# Supplementary Note: Sequential residue replacements in a nanobody directed at an archaeal general stress protein

## Target and binding site

The target was a general stress protein from Archaea; the sequence used may represent one domain of it. The binder was a nanobody (VHH) of 116 residues. Structures and binding effects alike were computed, judged in silico from a model's own view of the interface, and nothing was measured.

Target sequence: MKMKELTSIDDLKELYNQPVVVIFKHSTRCPISAAAAREVAALEEDLPKGIILTRVLVIEQRDVSLKIADDLLVKHESPQVIVLKDGKVVYSASHYEIKKEAIKAHL

Starting binder sequence: EVQLVESGGGLVQAGGSLRLFCAASGFTLSNSTVAWLRQAPGKRREWVALITATDSTDYADSVKDRFTISRDNAKNTVSLQMNSLKPEDTAIYFCARQEGPGAFLWGQGTQVTVSS

Predicted structure:
């Protein structure tokens, strides 16, 4: 399954209804986010069936990024990965803590 | 009736410690995602700490290494141990349980006052 871009707040309702979702908050201006993006790309290569992997660009789609933080009561920052199961946060990690194997352990 | 109740707040001198508790009644906190937030006078509510359904934890940078969130399933509580307290930690502290996206059960809050 390929990573889906989140570009509208309207997309969030359907996303939250999925059984397992990984949300990746990414900044194209940040070297730490580039490292996180490599970990997420590695995760995408062997992502289990039925798991939705999504990305939001926190500068270009700031309204979407802020809405996610408000909806889930997670800190607003980037890079950040949030794992949802049935709309509930089961894992979040930021900055250099974003690792493929840590994310996989919560899927 | 389901509710969350915070306790353990009070007045403490800078450098001191407090332990806050978030107790659930009418439901269990096991496997629940619970956050602590705080609101200082005249400021917006600020995210402080999170414990997820799988016991992963996360903290605001301003409290990292000073605060510890933990769950006690036997007592049906989530607690926030606050060490090395500073005057800027003065706030009403709230716990919230995630019911779903945008849907939370909130406690009433407990006041923490840190004097210099």
């Amino acid at each position: 399954m390929k990573m889906k871009e989140l570009t509208s707040i309207d997309d969030l309702k359907e996303l939250y209804n999925q059984p397992v979702v990984v949300i990746f908050k990414h900044s194209t201006r940040c070297p730490i986010s580039a490292a996180a993006a490599r970990e997420v790309a590695a995760l995408e290569e062997d992502l289990p069936k039925g798991i939705i992997l999504t990305r939001v660009l926190v500068i270009e789609q700031r309204d979407v990024s802020l809405k996610i933080a408000d909806d889930l009561l997670v800190k607003h920052e980037s890079p950040q990965v949030i794992v949802l199961k049935d709309g509930k946060v089961v894992y979040s990690a930021s900055h250099y803590e974003i690792k493929k194997e840590a994310i996989k352990a919560h899927l | 009736e389901v509710q969350l109740v915070e306790s353990g707040g009070g007045l403490v001198q800078a450098g001191g410690s407090l332990r806050l508790f978030c107790a659930a009644s009418g439901f269990t906190l096991s496997n629940s995602t619970v956050a602590w937030l705080r609101q200082a006078p005249g400021k917006r509510r600020e995210w402080v700490a999170l414990i997820t359904a799988t016991d992963s934890t996360d903290y605001a940078d301003s409290v990292k290494d000073r605060f510890t969130i933990s769950r006690d399933n036997a007592k049906n509580t989530v607690s926030l141990q606050m060490n090395s307290l500073k005057p800027e930690d003065t706030a009403i502290y709230f716990c919230a349980r995630q019911e779903g996206p945008g849907a939370f059960l909130w406690g009433q809050g407990t006041q923490v006052t840190v004097s210099s």

Both chains are numbered sequentially as shown, so binder numbers do not follow an antibody scheme.

In the starting model, the nanobody lay against a target strand containing Val89 and Val90 and a neighboring loop and helix end containing Asp71, Leu72, Leu73 and Lys75. In the binder's CDR2, the side chains of Thr52 and Thr54 hydrogen-bonded to the backbone of target Val90, and Asp58 formed a salt bridge with target Lys75. In CDR3, Gln98 hydrogen-bonded to the backbone of target Val89, Pro101 packed against target Tyr16, Leu72 and Gly87, and Phe104 covered target Asp71, Leu72 and Leu73. Framework residue Trp47 hydrogen-bonded to the backbone of target Leu73.

Each trial below was compared with the working design, meaning the best predicted binder at that point.

## Trial 1: Asp58Asn/Gly100Ala/Ala103Thr

With Asp58Asn/Gly100Ala/Ala103Thr made, binding to the target was predicted to be better than in the starting design, and all three replacements were carried forward. Asp58, in CDR2, had paired with target Lys75 but also lay near the like-charged Glu77. Asn58 instead hydrogen-bonded to the backbone of target Ser92 and packed against that residue. Removing the negative charge may have eased repulsion from Glu77. In CDR3, residue 100 touched the target only lightly and residue 103 had no steady contact, before or after. The trial did not separate the three effects.

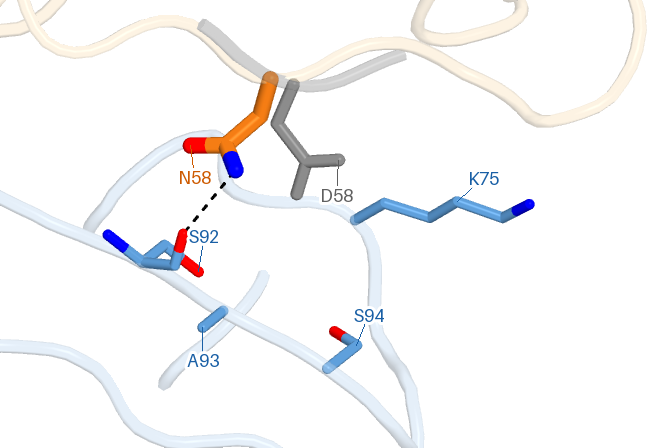
Close-up of Asp58Asn, with the old side chain in gray, the new one in orange and target residues Lys75, Ser92, Ala93 and Ser94 in blue. Each close-up shows one of several predicted models, with close polar atoms joined by dashes; only those that persist from model to model count as bonds in the text.

## Trial 2: Asn58Thr/Ala100His/Gly102Arg

The predicted effect of Asn58Thr/Ala100His/Gly102Arg on binding was strongly unfavorable, and the working design stayed as it was. Asn58 had contacted target Ser92, Ala100 had lightly touched target Asp71, and Gly102 in CDR3 had shared a backbone-to-backbone hydrogen bond with Asp71. The model gave no reliable placement for the variant, so its new contacts cannot be described. Two much larger CDR3 side chains may have been hard to accommodate, but the blame cannot be divided.

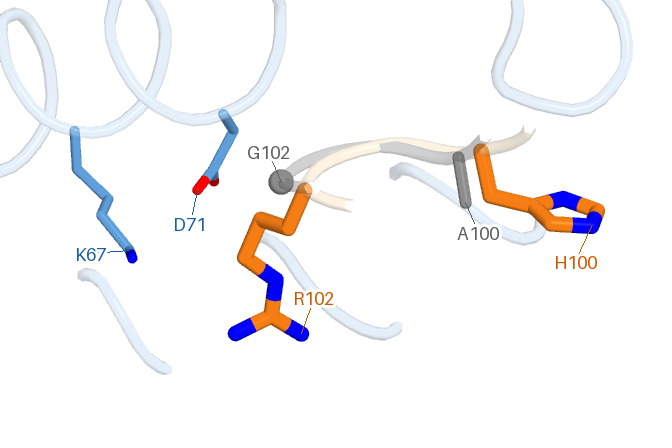
Close-up of Gly102Arg and Ala100His, with target residues Lys67 and Asp71.

## Trial 3: Thr52Ser/Phe104Leu

When introduced into the working design, Thr52Ser/Phe104Leu was predicted to impair binding to the target, and it was not kept. Ser52, in CDR2, retained the hydrogen bond to the backbone of target Val90 and the packing on Val89 and Val90. Leu104, in CDR3, still met target Leu73 but gave up Asp71 and Leu72. Elsewhere, Gln98 lost its hydrogen bond to the backbone of target Gly87, while Asn58 gained one to the Ser92 side chain. These mixed changes do not clearly explain the result.

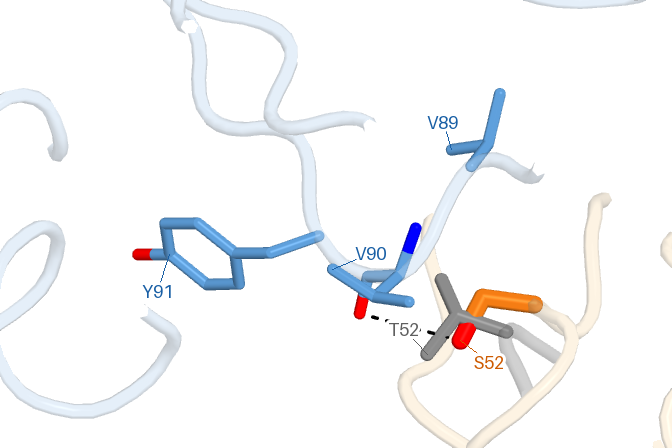
Close-up of Thr52Ser, with target residues Val89, Val90 and Tyr91.

## Trial 4: Thr54Ile

With Thr54Ile made, binding to the target was predicted to be much poorer, and the working design was retained. Thr54, in CDR2, had hydrogen-bonded through its side chain to the backbone of target Val90 and packed against the same residue. Isoleucine is of similar size but has no hydroxyl, so it cannot replace that bond; this probably contributed. No trustworthy pose emerged for the variant. Because this replacement was made alone, the predicted loss belongs to it.

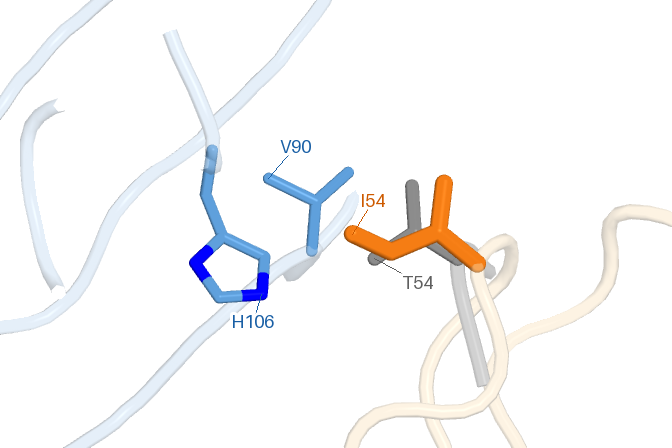
Close-up of Thr54Ile, with the variant laid onto the earlier design's pose and target residues Val90 and His106 shown.

## Trial 5: Thr54Ser/Asn58Gly/Gln98Lys

The predicted effect of Thr54Ser/Asn58Gly/Gln98Lys on binding was strongly unfavorable, and none of the three was adopted. The working design had used all three side chains for hydrogen bonds to target backbone: Thr54 to Val90, Asn58 to Ser92, and Gln98, in CDR3, to Gly87 and Val89. Ser54 kept a hydroxyl, but Gly58 had no side chain with which to bond, a likely part of the loss. The model could not place the variant dependably, and the trial did not isolate any one change.

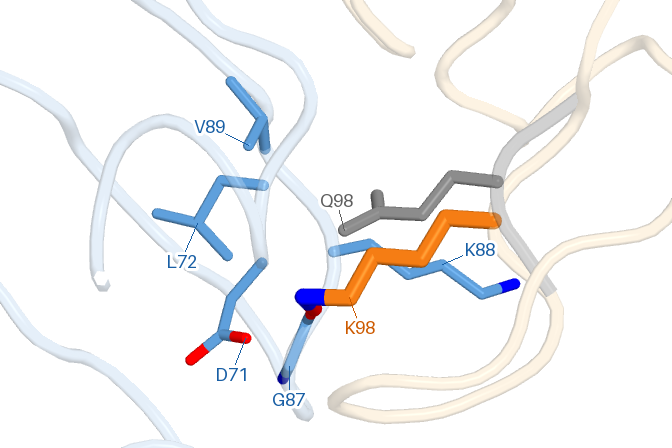
Close-up of Gln98Lys, with target residues Asp71, Leu72, Gly87, Lys88 and Val89.

## Trial 6: Gly102Leu/Phe104Tyr

When introduced into the working design, Gly102Leu/Phe104Tyr was predicted to impair binding to the target, and the design was left unchanged. Leu102 packed on target Tyr16 and Asp71 but lost the backbone bond that Gly102 had made with Asp71. Tyr104 kept the packing of Phe104 and added a hydrogen bond to the backbone of Asp71. Meanwhile, CDR2 lost the packing of Thr52 on target Val89 and the backbone bond between Ala53 and Val89. The larger CDR3 side chains may have gained contacts at the expense of the strand.

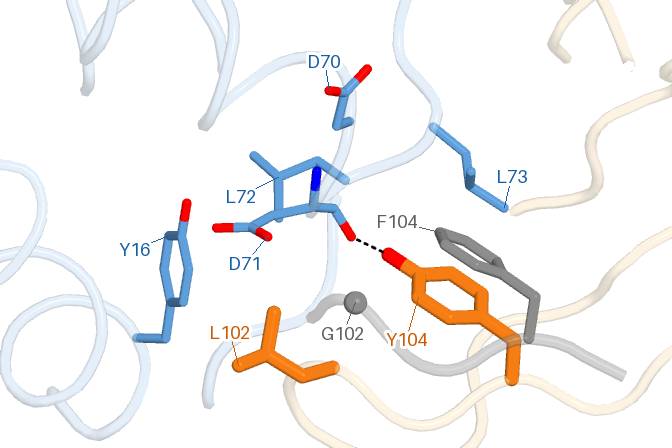
Close-up of Phe104Tyr and Gly102Leu, with target residues Tyr16, Asp70, Asp71, Leu72 and Leu73.

## Trial 7: Ala35Phe/Ser56Asn/Ala100Leu

With Ala35Phe/Ser56Asn/Ala100Leu made, binding to the target was predicted to be much poorer, and the working design stood. Phe35, in CDR1, packed on target Leu73 as Ala35 had. Asn56, in CDR2, gained a hydrogen bond and packing with target His106, whereas Leu100 found no steady contact. Trp47 lost its hydrogen bond to the backbone of target Leu73, and Thr52 and Ala53 lost contacts with Val89. The added bulk may have disturbed these neighbors, though the responsible replacement is unknown.

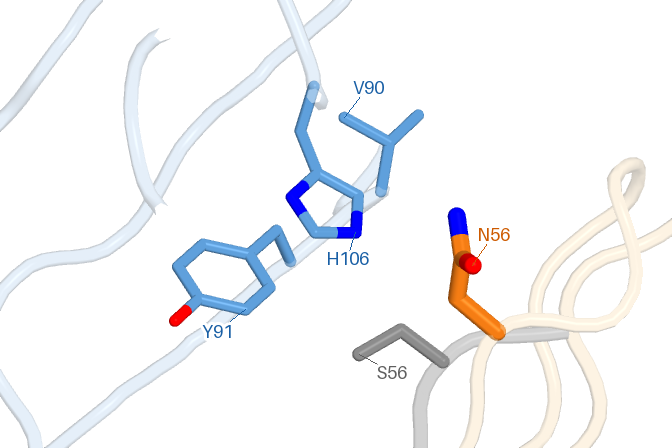
Close-up of Ser56Asn, with target residues Val90, Tyr91 and His106.

## Trial 8: Thr52Gln/Pro101Leu

The predicted effect of Thr52Gln/Pro101Leu on binding was strongly unfavorable, and neither replacement was retained. Thr52 had packed on target Val89 and Val90 and hydrogen-bonded to the backbone of Val90. Pro101, in CDR3, had packed on target Tyr16, Leu72 and Gly87. Glutamine is polar like threonine but longer, and may not have fitted in the same space. With no dependable pose, the contacts of the variant remain unknown, as does the share of each change.

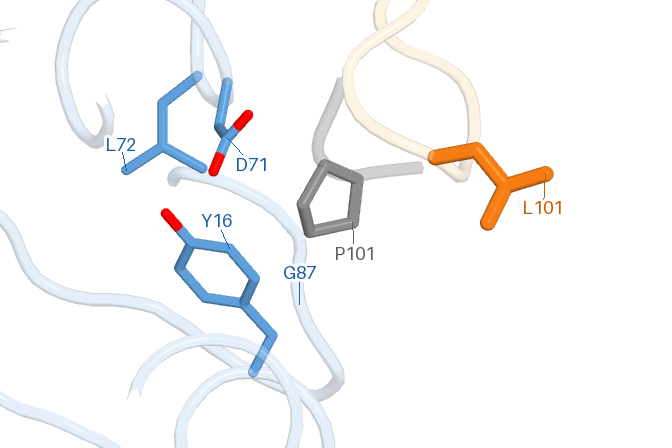
Close-up of Pro101Leu, with the variant laid onto the earlier design's pose and target residues Tyr16, Asp71, Leu72 and Gly87 shown.

## Trial 9: Thr33Trp

When introduced into the working design, Thr33Trp was predicted to impair binding to the target severely, and Thr33 remained. This CDR1 side chain had hydrogen-bonded to the backbone of target Val89. Tryptophan is far larger, and its bulk was probably difficult to fit where a small residue had sat. The model did not settle on a credible arrangement. As the only replacement in the trial, Thr33Trp accounts for the predicted loss.

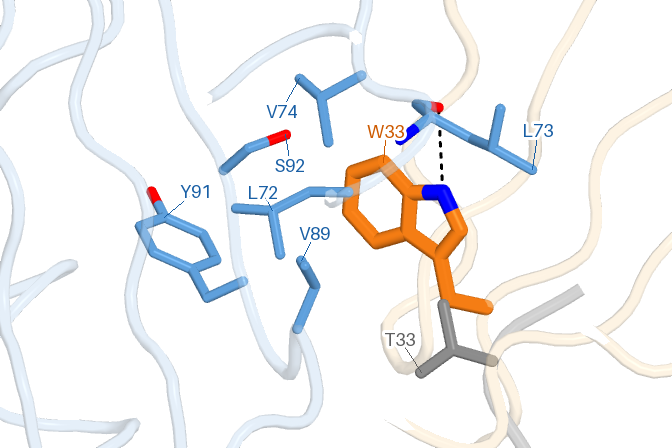
Close-up of Thr33Trp, with target residues Leu72, Leu73, Val74, Val89, Tyr91 and Ser92.

## Trial 10: Phe104Ala

With Phe104Ala made, binding to the target was predicted to be better, and Ala104 entered the working design. Phe104 had packed on target Asp71, Leu72 and Leu73; Ala104 kept only Leu73. In return, Trp47 packed on target Val74 and Ala53 on target Lys88, although Leu37 lost its contact with Leu73. The smaller side chain may have let neighboring binder residues sit more favorably. The gain can be assigned to this single replacement.

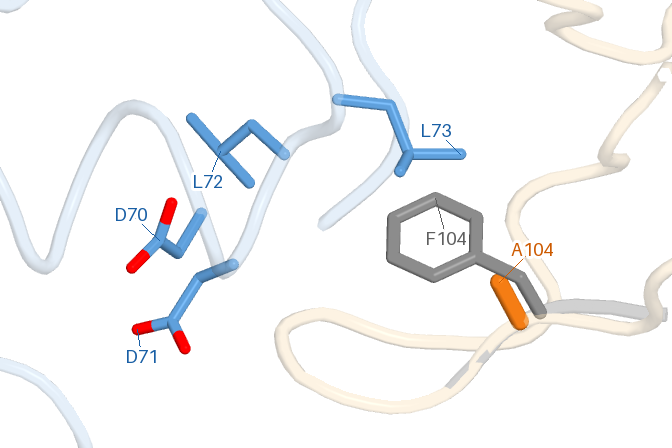
Close-up of Phe104Ala, with target residues Asp70, Asp71, Leu72 and Leu73.

## Trial 11: Thr52Leu/Ala53Leu/Pro101Tyr

The predicted effect of Thr52Leu/Ala53Leu/Pro101Tyr on binding was unfavorable, and the working design was unchanged. Leu52 lost the hydrogen bond to the backbone of target Val90 and kept only light contacts. Leu53 packed on Val90 but lost the backbone bond with target Val89 and the packing on Lys88. Tyr101 exchanged the Pro101 contacts for packing on target Asn17 and a backbone bond with Asp86. Thr54 also lost its contacts with Val90. Leucine's inability to hydrogen-bond through its side chain may have weakened the hold on the strand.

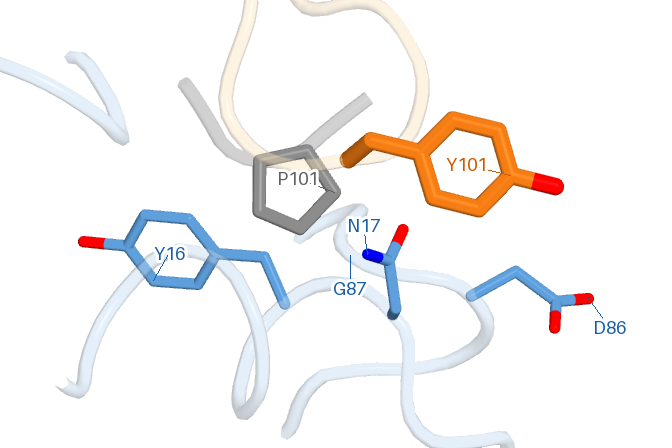
Close-up of Pro101Tyr, with the old binder laid onto the new pose and target residues Tyr16, Asn17, Asp86 and Gly87 shown.

## Trial 12: Thr54Gly/Asn58Phe/Pro101Val

When introduced into the working design, Thr54Gly/Asn58Phe/Pro101Val was predicted to impair binding to the target severely, and it was set aside. Thr54 and Asn58 had hydrogen-bonded to the backbones of target Val90 and Ser92, while Pro101 had packed on Tyr16, Leu72 and Gly87. Neither Gly54 nor Phe58 has a side chain able to restore those bonds, which may explain part of the loss. The variant had no dependable pose, and the three effects remain entangled.

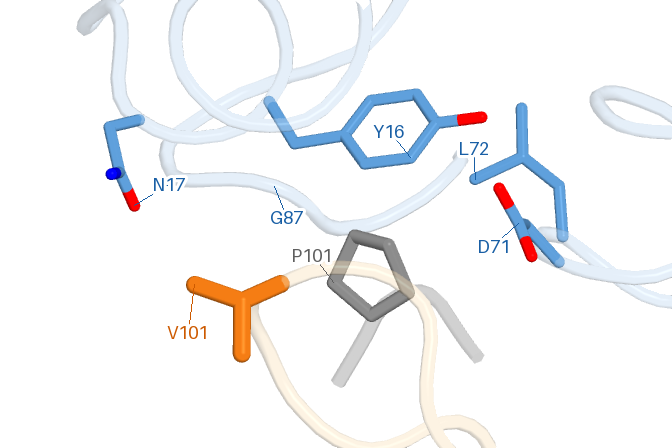
Close-up of Pro101Val, with target residues Tyr16, Asn17, Asp71, Leu72 and Gly87.

## Trial 13: Asn58Tyr/Arg97Lys/Pro101Ala

With Asn58Tyr/Arg97Lys/Pro101Ala made, binding to the target was predicted to be much poorer, and the working design was kept. Tyr58 preserved both contacts with target Ser92, and Lys97, in CDR3, touched target Leu73 as lightly as Arg97 had. Ala101 retained only a slight contact with Tyr16. Thr52 lost its hydrogen bond to the backbone of Val90, and Gly102 its backbone bond with Asp71. The smaller nonpolar surface of Ala101 may have contributed, but the trial did not isolate it.

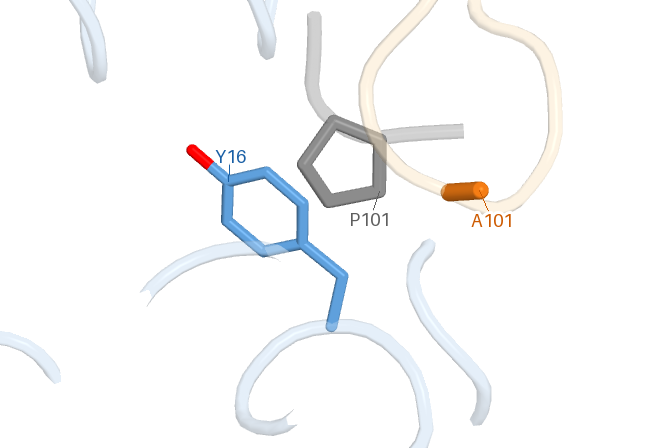
Close-up of Pro101Ala, with the old binder laid onto the new pose and target residue Tyr16 shown.

## Trial 14: Thr33Ala/Gly102Lys

The predicted effect of Thr33Ala/Gly102Lys on binding was favorable, and both replacements joined the working design. Ala33 lost the hydrogen bond to the backbone of target Val89 and kept a light touch. Lys102 had no steady contact, and the backbone bond with Asp71 disappeared. Elsewhere, Ala35 packed on target Leu73 and Gln98 on Leu72 and Leu73, while Pro101 left Leu72 and Gly87. The new packing may have compensated for the lost bonds, but the contacts do not fully explain the gain or divide it between the two replacements.

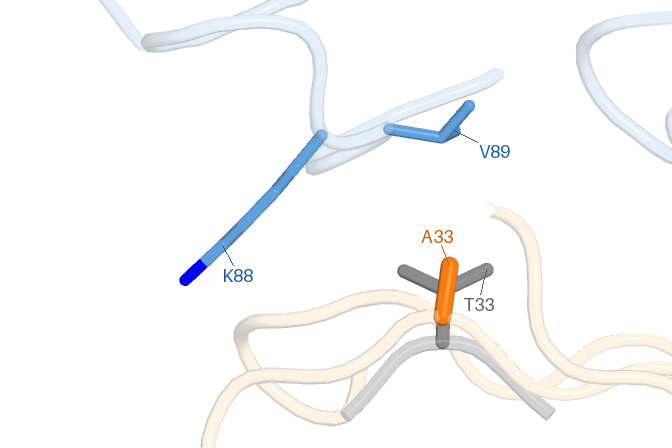
Close-up of Thr33Ala, with target residues Lys88 and Val89.

## Trial 15: Pro101Gln/Ala104Tyr

When introduced into the working design, Pro101Gln/Ala104Tyr was predicted to impair binding to the target severely, and it was not carried forward. Pro101 now packed on target Lys13, Tyr16 and Asn17, and Ala104 on target Leu73. Tyrosine is much bulkier than alanine and may have crowded this part of CDR3. No reliable pose was obtained, so neither replacement can be singled out.

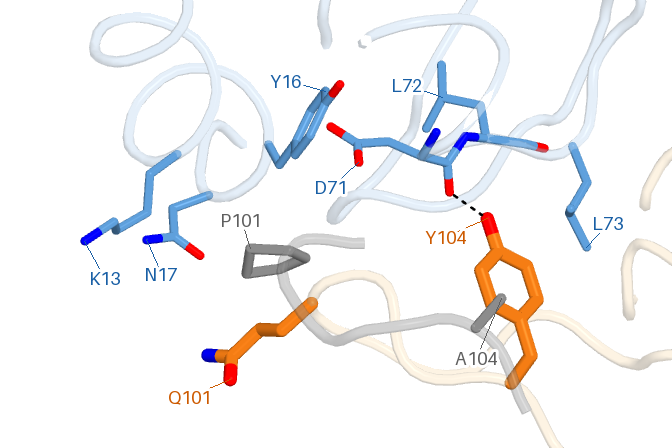
Close-up of Ala104Tyr and Pro101Gln, with target residues Lys13, Tyr16, Asn17, Asp71, Leu72 and Leu73.

## Trial 16: Thr54Lys/Asn58Glu/Ala100Leu

With Thr54Lys/Asn58Glu/Ala100Leu made, binding to the target was predicted to be much poorer, and the working design persisted. Thr54 and Asn58 had held the backbones of target Val90 and Ser92, and Ala100 had packed on target Tyr16. Lysine is longer than threonine and charged, so it may have been a poor substitute beside Val90. The model offered no dependable pose, and the separate contributions are unknown.

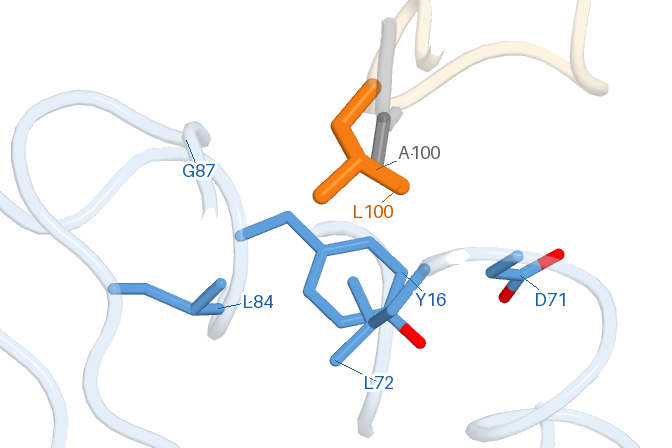
Close-up of Ala100Leu, with target residues Tyr16, Asp71, Leu72, Leu84 and Gly87.

## Trial 17: Ala53Gly/Arg97Leu/Ala100Ser

The predicted effect of Ala53Gly/Arg97Leu/Ala100Ser on binding was strongly unfavorable, and no replacement was adopted. Gly53 kept the backbone bond with target Val89 but lost the packing on Lys88, as expected without a side chain. Ser100 lost its contact with target Tyr16, while Leu97 still only grazed Leu73. Gln98 also lost its hydrogen bond to the backbone of Val89. Pro101 regained Leu72 and Gly87, yet the overall prediction fell.

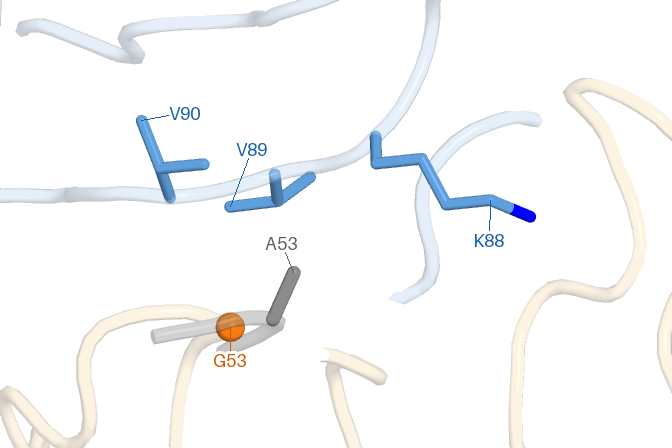
Close-up of Ala53Gly, with target residues Lys88, Val89 and Val90.

## Trial 18: Asn31Arg/Ala53Gly/Pro101Tyr

When introduced into the working design, Asn31Arg/Ala53Gly/Pro101Tyr was predicted to impair binding to the target severely, and the design was again unchanged. Asn31, in CDR1, had made a hydrogen bond through its backbone to target Lys88; Arg31 only brushed that residue, and their like charges may have been unhelpful. Gly53 again lost the packing on Lys88. Tyr101 gave up Lys13, Tyr16 and Asn17 for packing on Gly87. The effects were not separated.

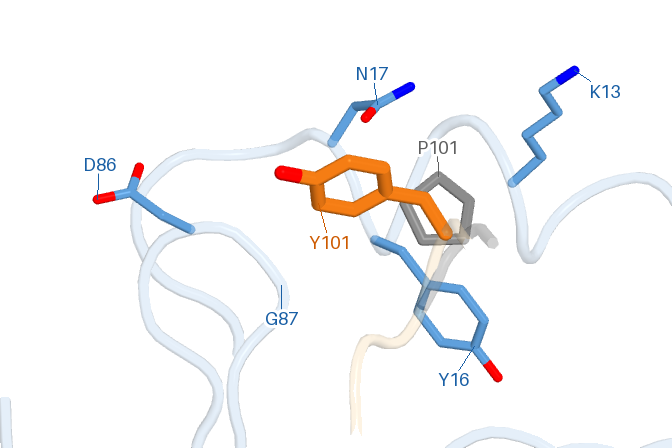
Close-up of Pro101Tyr, with target residues Lys13, Tyr16, Asn17, Asp86 and Gly87.

## Final design

The best design was the one reached in Trial 14. It carried Thr33Ala, Asp58Asn, Gly100Ala, Gly102Lys, Ala103Thr and Phe104Ala, and was predicted to bind far better than the starting design, with a confidently modelled interface.

Final binder sequence: EVQLVESGGGLVQAGGSLRLFCAASGFTLSNSAVAWLRQAPGKRREWVALITATDSTNYADSVKDRFTISRDNAKNTVSLQMNSLKPEDTAIYFCARQEAPKTALWGQGTQVTVSS

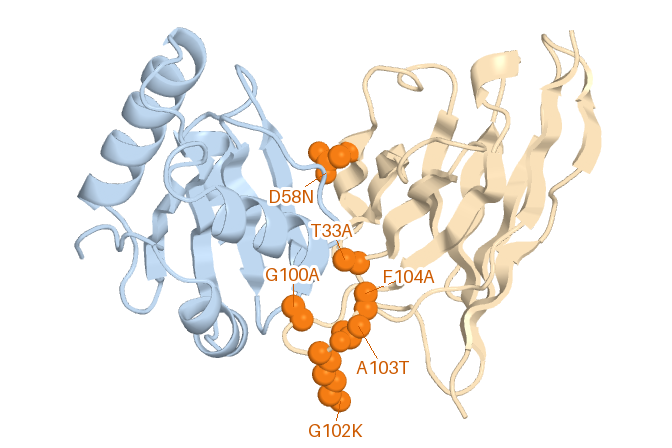
The whole final complex, with the target in pale blue, the binder in pale orange and the side chains that differ from the start as orange spheres.

## What this target wants from a binder

The predictions favor a CDR2 that meets the target strand with small or polar side chains. Thr54 has the clearest support: isoleucine alone was predicted to be highly damaging, and combinations carrying serine, glycine or lysine there also fell sharply. Thr52, which bonds to the backbone of target Val90, and Asn58, which bonds to that of Ser92, look worth keeping, though their substitutes were tested only in combinations. Ala53 adds a backbone bond to Val89 and packing on Lys88; glycine and leucine there both appeared in losing combinations.

Near target Leu73, the predictions favor compact side chains. Ala104 improved the design by itself, whereas leucine and tyrosine there accompanied poorer predictions. At position 33, tryptophan alone was strongly disfavored, while alanine was accepted alongside Lys102. Trp47, never varied, contacted target Leu73, Val74 and Lys75 in the final model.

In CDR3, Gln98 supplies polar contacts to the backbones of target Gly87 and Val89, and Pro101 a compact nonpolar surface against Lys13, Tyr16 and Asn17. Every combination that replaced Pro101 was predicted to be worse, but none tested it alone. Ala100 adds packing on Tyr16. Lys102 has no steady contact, so its value remains uncertain.

What the predictions advise against is bulk at positions 33 and 104 and the loss of the Thr54 hydroxyl. New contacts alone are a poor guide: several variants gained them and were still predicted to bind less well.